The target is a DUF2336 domain-containing protein from Enterobacterales.

Target sequence: MDTTIASPLLIDQNLPLDKLLRSASAADLAALADIITDTGRGRVSLADATKKIILQKKRQNSLYTIAPVLSAEICAFGGNTVMNVFRQKKSLAYSVVALDVAKRLGAKVGKAAEIVEIEREIIKKILTNSLKNIKEDEVGALLDINKLNVDREQVNRLLRQGKTEDAASLLIHSCGPYAVSRMLNASQPTALNMVVKAGLPVFGKAIASRAPVLLNPVTAVISTAWMTYELSGPAYRVTVPAVIRVASIRLANIQLQTDQFRSELTKCL

Starting nanobody (both chains are numbered sequentially): QVQLVESGGGLVQAEGSLRLSCLVSGDLFRISTLGWYRQAPGKQREFVARITSSGTTDYADSVRGRFTISKDNSKKTLYLQMGSLQPEDTAVYYCRLLLWNIYWGQGTQVTVSS

Predicted structure:
């Protein structure tokens, strides 16, 4: 398409989930497919035929062609959680699913909140929980490994004062919610399933508490936050990771469109 | 980078009118969702009105029909025209810019006397 005739670019921050997923990277869609299918093993609430279609499109690197299927499964898992019933064909709008996740995590969002706002508050809440017991040397490692550009002493001061939510807000504001969402996604239980799935206590043994410092201290801190979401309902282990991945996809899309807008402005100057 | 500066607050009698302005620096004004929020003493900050980059508006039920949000892209200024003001509208009013980050202004006081 000819981009030299671009009208003022209007960013739709409320893009419907199926259209958003159609624009997502292959890597992000593969991660969503792994969440939905439990890394290919399937789930009680996922029809076998649907699982097979998802796995086929993942192998073909063509998951974007079934974005409506992926969207429908995310909303169906979330709908089951909200309704607290056995699996039904009905699903909820994605914004309702995301709002329910935010409320269950204790995030402060009103009914007037935009979807990107709801997703940002979810990111902040998970990050806040991840920071509650972090040590100052672990803060440094977190910032270094993720290449986060923020005043480390200011973060440490807020944490020493017990202002953990303020520290999370500072990190998100300084580094951008996209970078934070990517960090959280890298540390999801799906990425750490070998240790947690084996039933080992995250805090009870040196393997969990010491190994993450050497390999990835962010993983230990953030996996603790994921574990503290002992969520009621069978779908929260699917829905929360899925919502954080969708948030990352949406933020990437907004950032891309912003970069395109700035590029078009430069051409007109 | 992005800064939001509110103005136009003050003291007004009930049934009066005020227009709030919010000047936004930087290049994100036109592509962002912009809004007004308010916080009365002892209460949490609440949504008042917003306008998307395409011009779609939304209002809290408590102000619908009395307040009008608008913007001027060339001046990078967001407006809130407040009419039929009542004492319960007394609050600090904040301008907000929403894109990937959320940016707030410092707030401007609106006081409605009975």
């Amino acid at each position: 398409m000819d981009t030299t005739i671009a009208s003022p670019l209007l960013i739709d921050q409320n893009l419907p989930l199926d259209k958003l997923l159609r624009s997502a990277s292959a890597a992000d869609l593969a991660a969503l497919a792994d969440i939905i299918t439990d890394t290919g093993r399937g789930r009680v609430s996922l029809a076998d035929a649907t699982k097979k279609i998802i796995l086929q499109k993942k192998r073909q690197n063509s998951l974007y062609t079934i974005a409506p299927v992926l969207s429908a499964e995310i909303c169906a898992f979330g709908g089951n959680t909200v309704m607290n019933v056995f699996r039904q064909k009905k699903s909820l709008a994605y914004s309702v699913v995301a709002l329910d996740v935010a409320k269950r995590l204790g995030a402060k969002v009103g009914k007037a909140a935009e979807i990107v706002e709801i997703e940002r508050e979810i990111i902040k809440k998970i990050l806040t929980n991840s920071l509650k017991n972090i040590k100052e040397d672990e803060v440094g490692a977190l910032l270094d490994i993720n290449k986060l550009n923020v005043d480390r002493e200011q973060v440490n001061r807020l944490l020493r004062q017990g202002k953990t939510e303020d520290a999370a807000s500072l990190l998100i504001h300084s580094c951008g919610p996209y970078a934070v969402s990517r960090m959280l996604n890298a540390s999801q239980p799906t990425a750490l399933n070998m240790v947690v799935k084996a039933g080992l206590p995250v805090f009870g043994k040196a393997i969990a508490s010491r190994a993450p410092v050497l390999l990835n201290p962010v993983t230990a801190v953030i996996s603790t936050a994921w574990m503290t979401y002992e969520l009621s309902g069978p779908a929260y282990r699917v829905t929360v990771p899925a919502v954080i991945r969708v948030a990352s996809i949406r933020l990437a899309n907004i950032q891309l469109q912003t970069d395109q807008f700035r590029s078009e402005l430069t051409k007109c100057l | 980078q992005v800064q939001l500066v509110e103005s136009g607050g003050g003291l007004v009698q009930a049934e009066g009118s005020l227009r709030l302005s919010c000047l936004v620096s930087g290049d994100l004004f036109r592509i962002s969702t912009l809004g007004w929020y308010r916080q009365a003493p002892g209460k949490q900050r609440e949504f008042v009105a917003r306008i998307t980059s395409s011009g779609t508006t939304d209002y809290a039920d408590s102000v619908r029909g009395r307040f009008t949000i608008s913007k001027d892209n060339s001046k990078k200024t967001l407006y809130l025209q407040m009419g039929s003001l009542q004492p319960e509208d007394t609050a600090v009013y904040y301008c907000r810019l929403l894109l990937w980050n959320i940016y707030w202004g410092q707030g401007t006081q609106v006081t409605v006397s009975s």

All structures here, and all gains and losses in binding, are computed rather than measured.

Introduced into the starting nanobody, R30S+L98F is a predicted improvement for binding. In CDR1, serine largely gives up the arginine's packing against target F261. In CDR3, F98 keeps the leucine's backbone hydrogen bond to target Q13 and its contact with V116, and trades packing on E114 for Q13, E117 and R120. Binder L99 also takes over from W100 against target T258. The broad ring plausibly covers more of the helix, but neither swap is tested alone. The double variant becomes the parent.

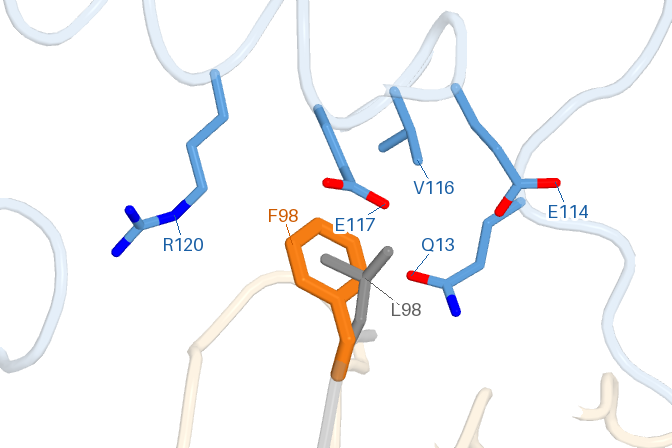
L98F beside target Q13, E114, V116, E117 and R120, with the old side chain gray, the new one orange and the target's residues blue. These views use one predicted model apiece and draw its polar contacts as dashes; only those that persist from model to model count as bonds in the text.

For S30L+R96K, the predicted effect is strongly unfavorable, and no reliable complex emerges. The parent's S30 only grazes target F261, while R96 in CDR3 forms a salt bridge with target E117. Lysine keeps the charge but lacks arginine's reach and forked tip, and leucine adds bulk in CDR1. Either could be responsible, and both are discarded.

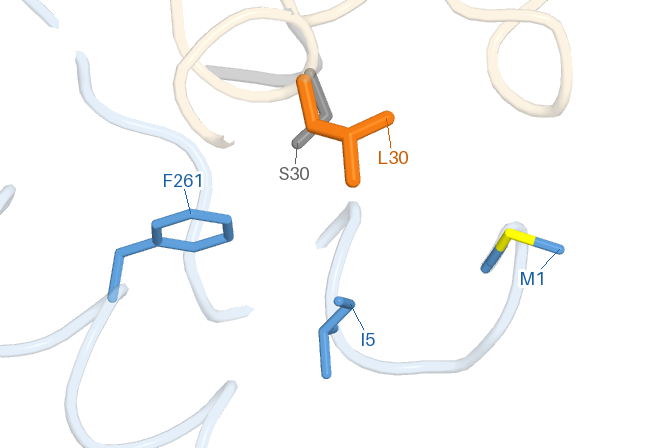
S30L with target M1, I5 and F261.

Following R50L, the binder is expected to hold the target far less tightly. R50 in CDR2 hydrogen-bonds to the backbone of target A112, and both packs against and forms a salt bridge with E114. Leucine can make neither polar interaction, which likely explains why the variant cannot be placed with confidence. R50 stays.

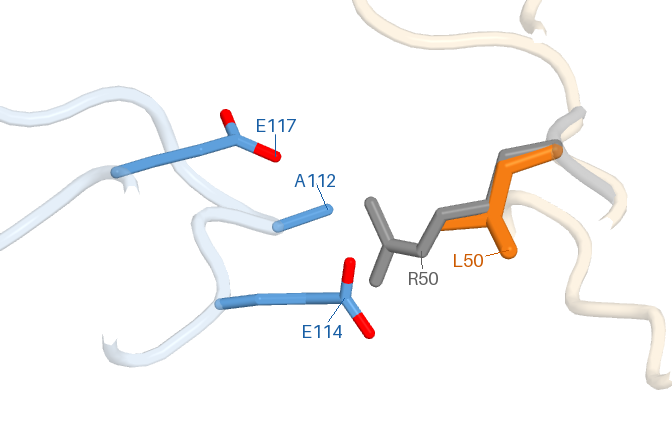
R50L, overlaid on the parent's pose, with target A112, E114 and E117.

Against this target, S54A is computed to be unfavorable. Serine and alanine at this CDR2 position both just brush target L10, and farther away binder F98 loses its packing on target Q13. The local contacts do not explain the decline. The parent keeps its serine.

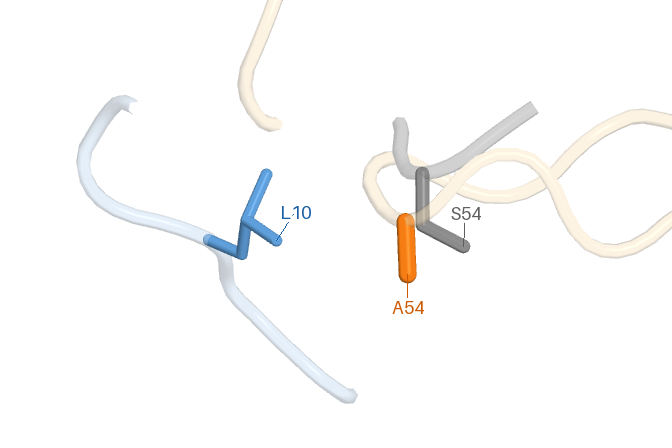
S54A beside target L10.

In this binder, W100A boosts predicted binding. The CDR3 tryptophan packs against target R120, I172, G176, P177 and L251. Alanine gives these up and touches I254 instead, while the backbone hydrogen bonds to Q13 and R120 survive. Its neighbors gain: binder N101 now packs on target P177, and the backbone of I102 hydrogen-bonds to target H173. Removing the bulky ring may let the loop settle better, so a side chain with extensive contacts is not necessarily an asset. This variant is the new parent.

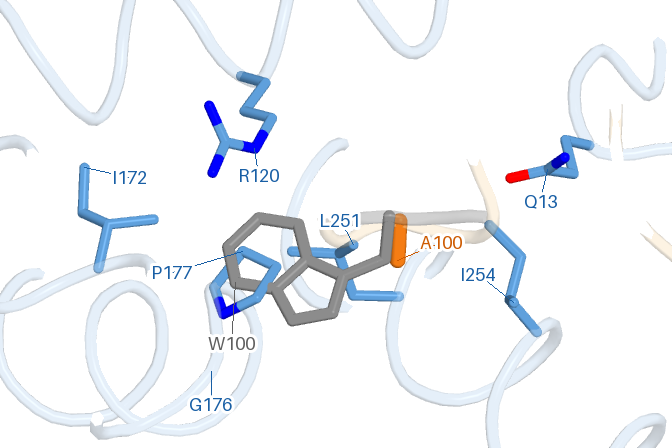
W100A among target Q13, R120, I172, G176, P177, L251 and I254.

The next step, I102A, probably brings a large loss in modelled affinity. I102 in CDR3 lies against target R120, whose long stem offers a surface for nonpolar packing. Alanine could in principle keep the backbone bond to H173, so the missing bulk is the likelier reason that no dependable pose is found. I102 is retained.

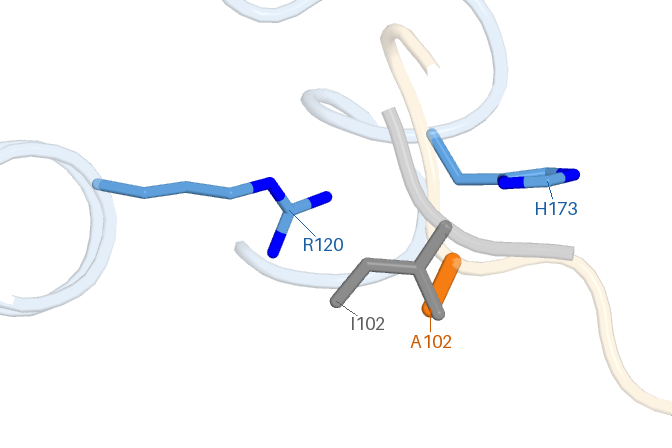
I102A, overlaid on the parent's pose, with target R120 and H173.

Introduced into the parent, L99Q is a major predicted setback, leaving the binding mode uncertain. L99 in CDR3 packs against target Q13, I254 and T258. Glutamine is similar in size, but its amide needs hydrogen-bond partners and is probably a poor substitute for hydrocarbon next to I254. The swap is dropped.

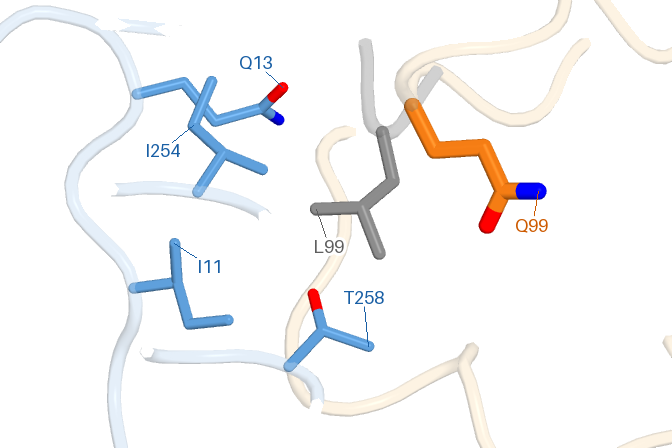
L99Q, overlaid on the parent's pose, with target I11, Q13, I254 and T258.

For T52R, the computed effect on binding is favorable. The short CDR2 threonine scarcely reaches target E114, whereas arginine forms a salt bridge with it. That acidic loop residue already pairs with binder R50, and the added positive charge appears to strengthen the attachment. R52 is carried forward in the parent.

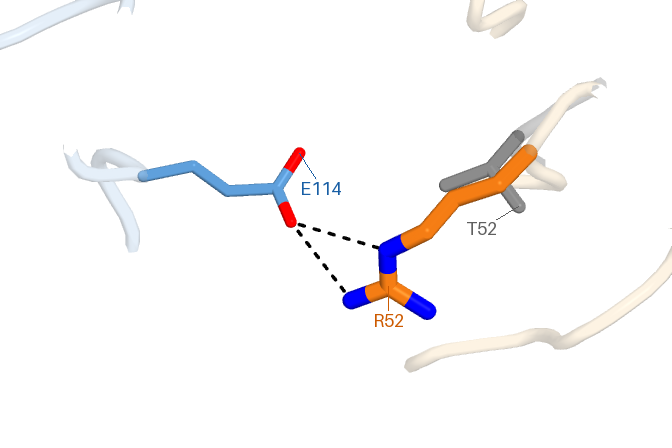
T52R beside target E114.

Following F98W, the binder is predicted to bind much more weakly, with no trustworthy pose. F98 fits against target Q13, V116, E117 and R120, and its backbone bonds to Q13. Since both leucine and phenylalanine are accommodated here, tryptophan's fused rings may simply exceed the space. F98 remains.

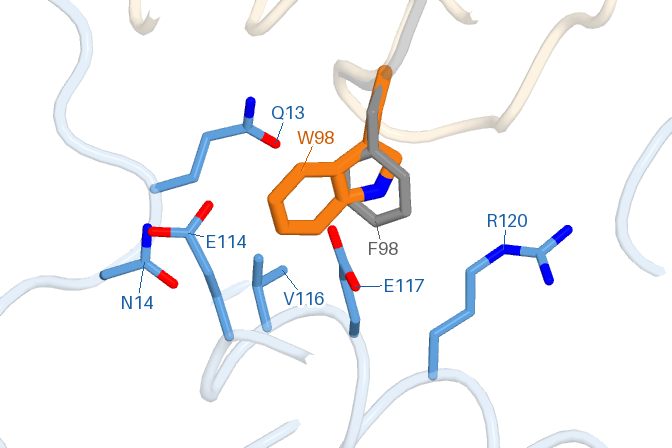
F98W, overlaid on the parent's pose, with target Q13, N14, E114, V116, E117 and R120.

Against this target, I31V+R52N is modelled as highly unfavorable, and the complex is no longer well defined. I31 in CDR1 packs against target L9, I11, T258 and F261, a mostly nonpolar patch that the smaller valine may fill less well. Asparagine at binder position 52 cannot form the salt bridge to target E114. The two effects cannot be separated, and neither swap is kept.

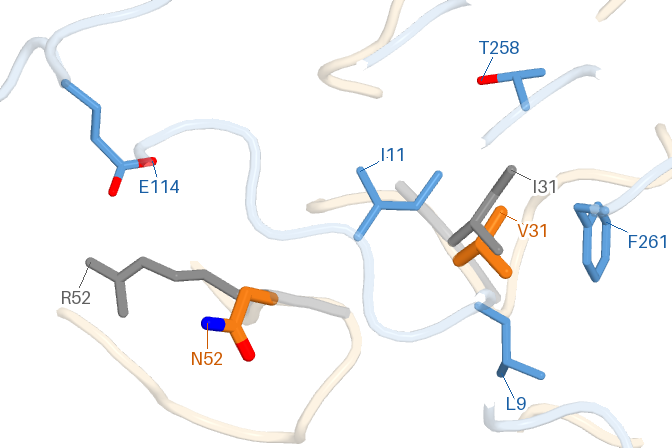
I31V+R52N, overlaid on the parent's pose, with target L9, I11, E114, T258 and F261.

In this binder, L99N sharply reduces predicted binding. Leucine's packing on target I11, Q13, I254 and T258 gives way to a hydrogen bond with T258, and the backbone of binder A100 loses its bond to Q13. Binder R50 gains a salt bridge to target E117, but the new polar contacts evidently do not compensate. Together with L99Q, this suggests that the site needs a hydrophobic side chain. L99 stays.

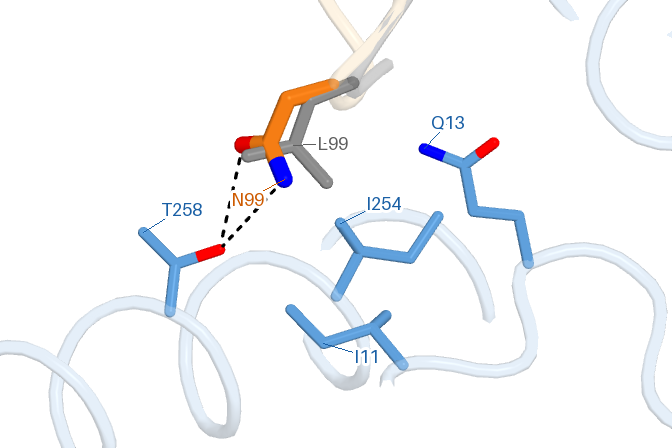
L99N among target I11, Q13, I254 and T258.

The next step, S54K, probably makes no real difference to computed affinity. Lysine packs against target L10, which serine only skims, yet the added contact brings no clear benefit. With alanine worse and lysine neutral, packing on L10 does not seem to govern this CDR2 position. The parent is unchanged.

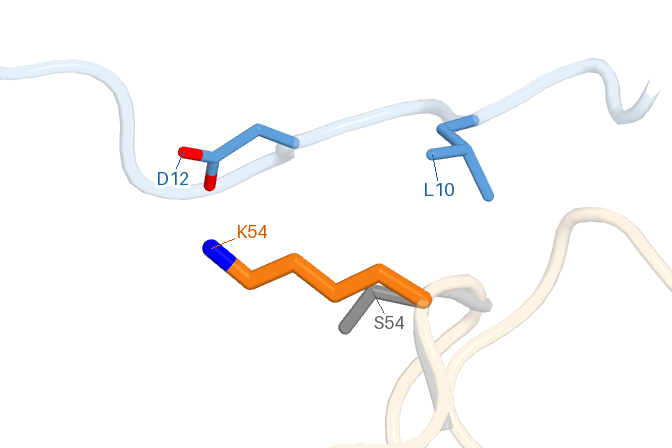
S54K with target L10 and D12.

Introduced together, D27G+N101Y is a severe setback for predicted binding and yields no convincing complex. D27 in CDR1 forms a salt bridge with target R262, which glycine cannot do. N101 in CDR3 hydrogen-bonds to target R120 and the backbone of H173 while packing on P177, an arrangement that a large tyrosine might disrupt. The loss cannot be assigned to either swap, and both are set aside.

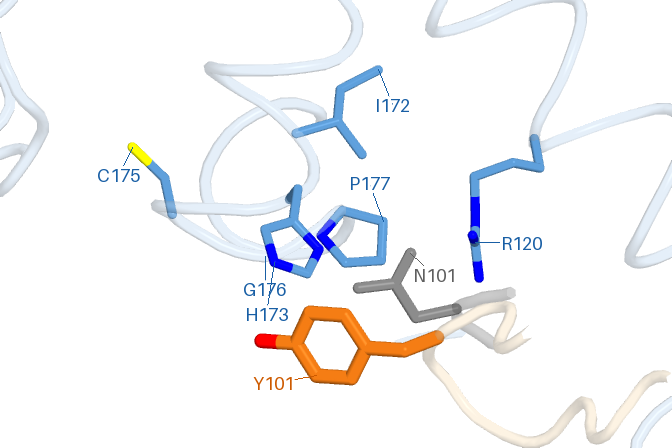
N101Y with target R120, I172, H173, C175, G176 and P177.

For R96Y, the expected effect on binding is strongly unfavorable, and the model finds no secure pose. Tyrosine removes the positive charge that pairs this CDR3 position with target E117. Unlike the earlier lysine, this swap is made alone, so it gives direct support to the importance of R96, probably through its salt bridge. The arginine is kept.

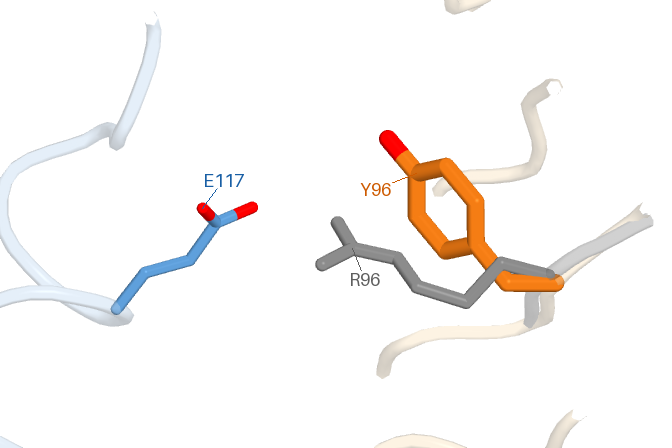
R96Y, overlaid on the parent's pose, beside target E117.

Following Y103W, the binder is predicted to bind about as tightly as the parent. Y103, at the end of CDR3, packs on target H173, whereas tryptophan makes only glancing contact. Meanwhile, binder R50 picks up a salt bridge to target E117. These changes may offset each other, or the packing on H173 may matter little. The parent retains tyrosine.

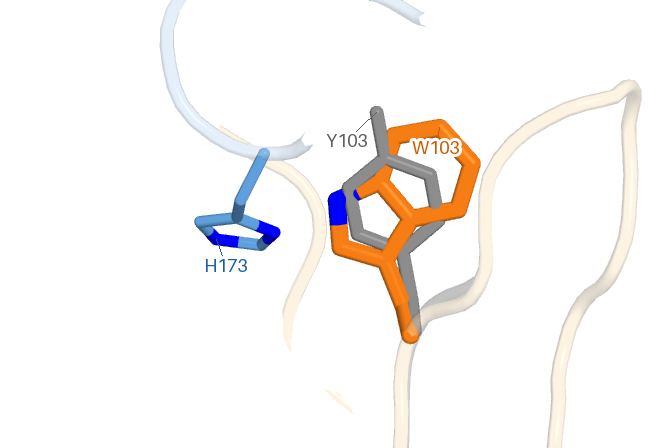
Y103W beside target H173.

Against this target, S53I is computed to be very unfavorable, with no credible placement of the binder. S53 in CDR2 hydrogen-bonds to the backbone of target L9. Isoleucine has no hydroxyl, and its branched side chain may crowd that loop. Although the neighboring target residues are hydrophobic, the binder apparently meets a polar backbone group here. S53 stays.

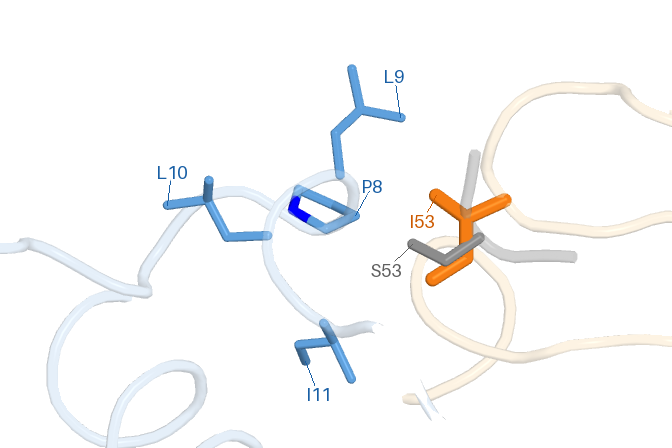
S53I, overlaid on the parent's pose, with target P8, L9, L10 and I11.

The best design overall carries R30S+T52R+L98F+W100A. It is predicted to bind far better than the starting nanobody, and its interface is modelled with confidence.

Final sequence: QVQLVESGGGLVQAEGSLRLSCLVSGDLFSISTLGWYRQAPGKQREFVARIRSSGTTDYADSVRGRFTISKDNSKKTLYLQMGSLQPEDTAVYYCRLFLANIYWGQGTQVTVSS

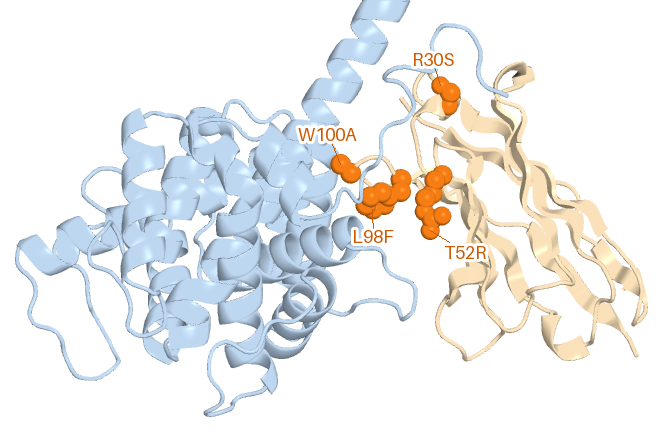
The whole final complex, with the target pale blue, the binder pale orange and the side chains that differ from the start as orange spheres.

The predictions favor a binder that meets the target's acidic E114 and E117 with arginines at positions 50, 52 and 96. They also favor well-fitted hydrophobic side chains in CDR3: F98 against target V116, E117 and R120, L99 against I11, I254 and T258, and I102 against R120. Position 100 does better with a small alanine, its backbone bonding to target Q13 and R120, and position 53 suits a serine that can bond to the backbone of target L9. Binder D27, I31 and N101 add a salt bridge, nonpolar packing and hydrogen bonds, respectively, and are prudent to keep, although each is changed only alongside another swap. The changes to avoid are uncharged replacements for the arginines at 50 and 96, amides at 99, tryptophan at 98 or 100, isoleucine at 53, and alanine at 54 or 102.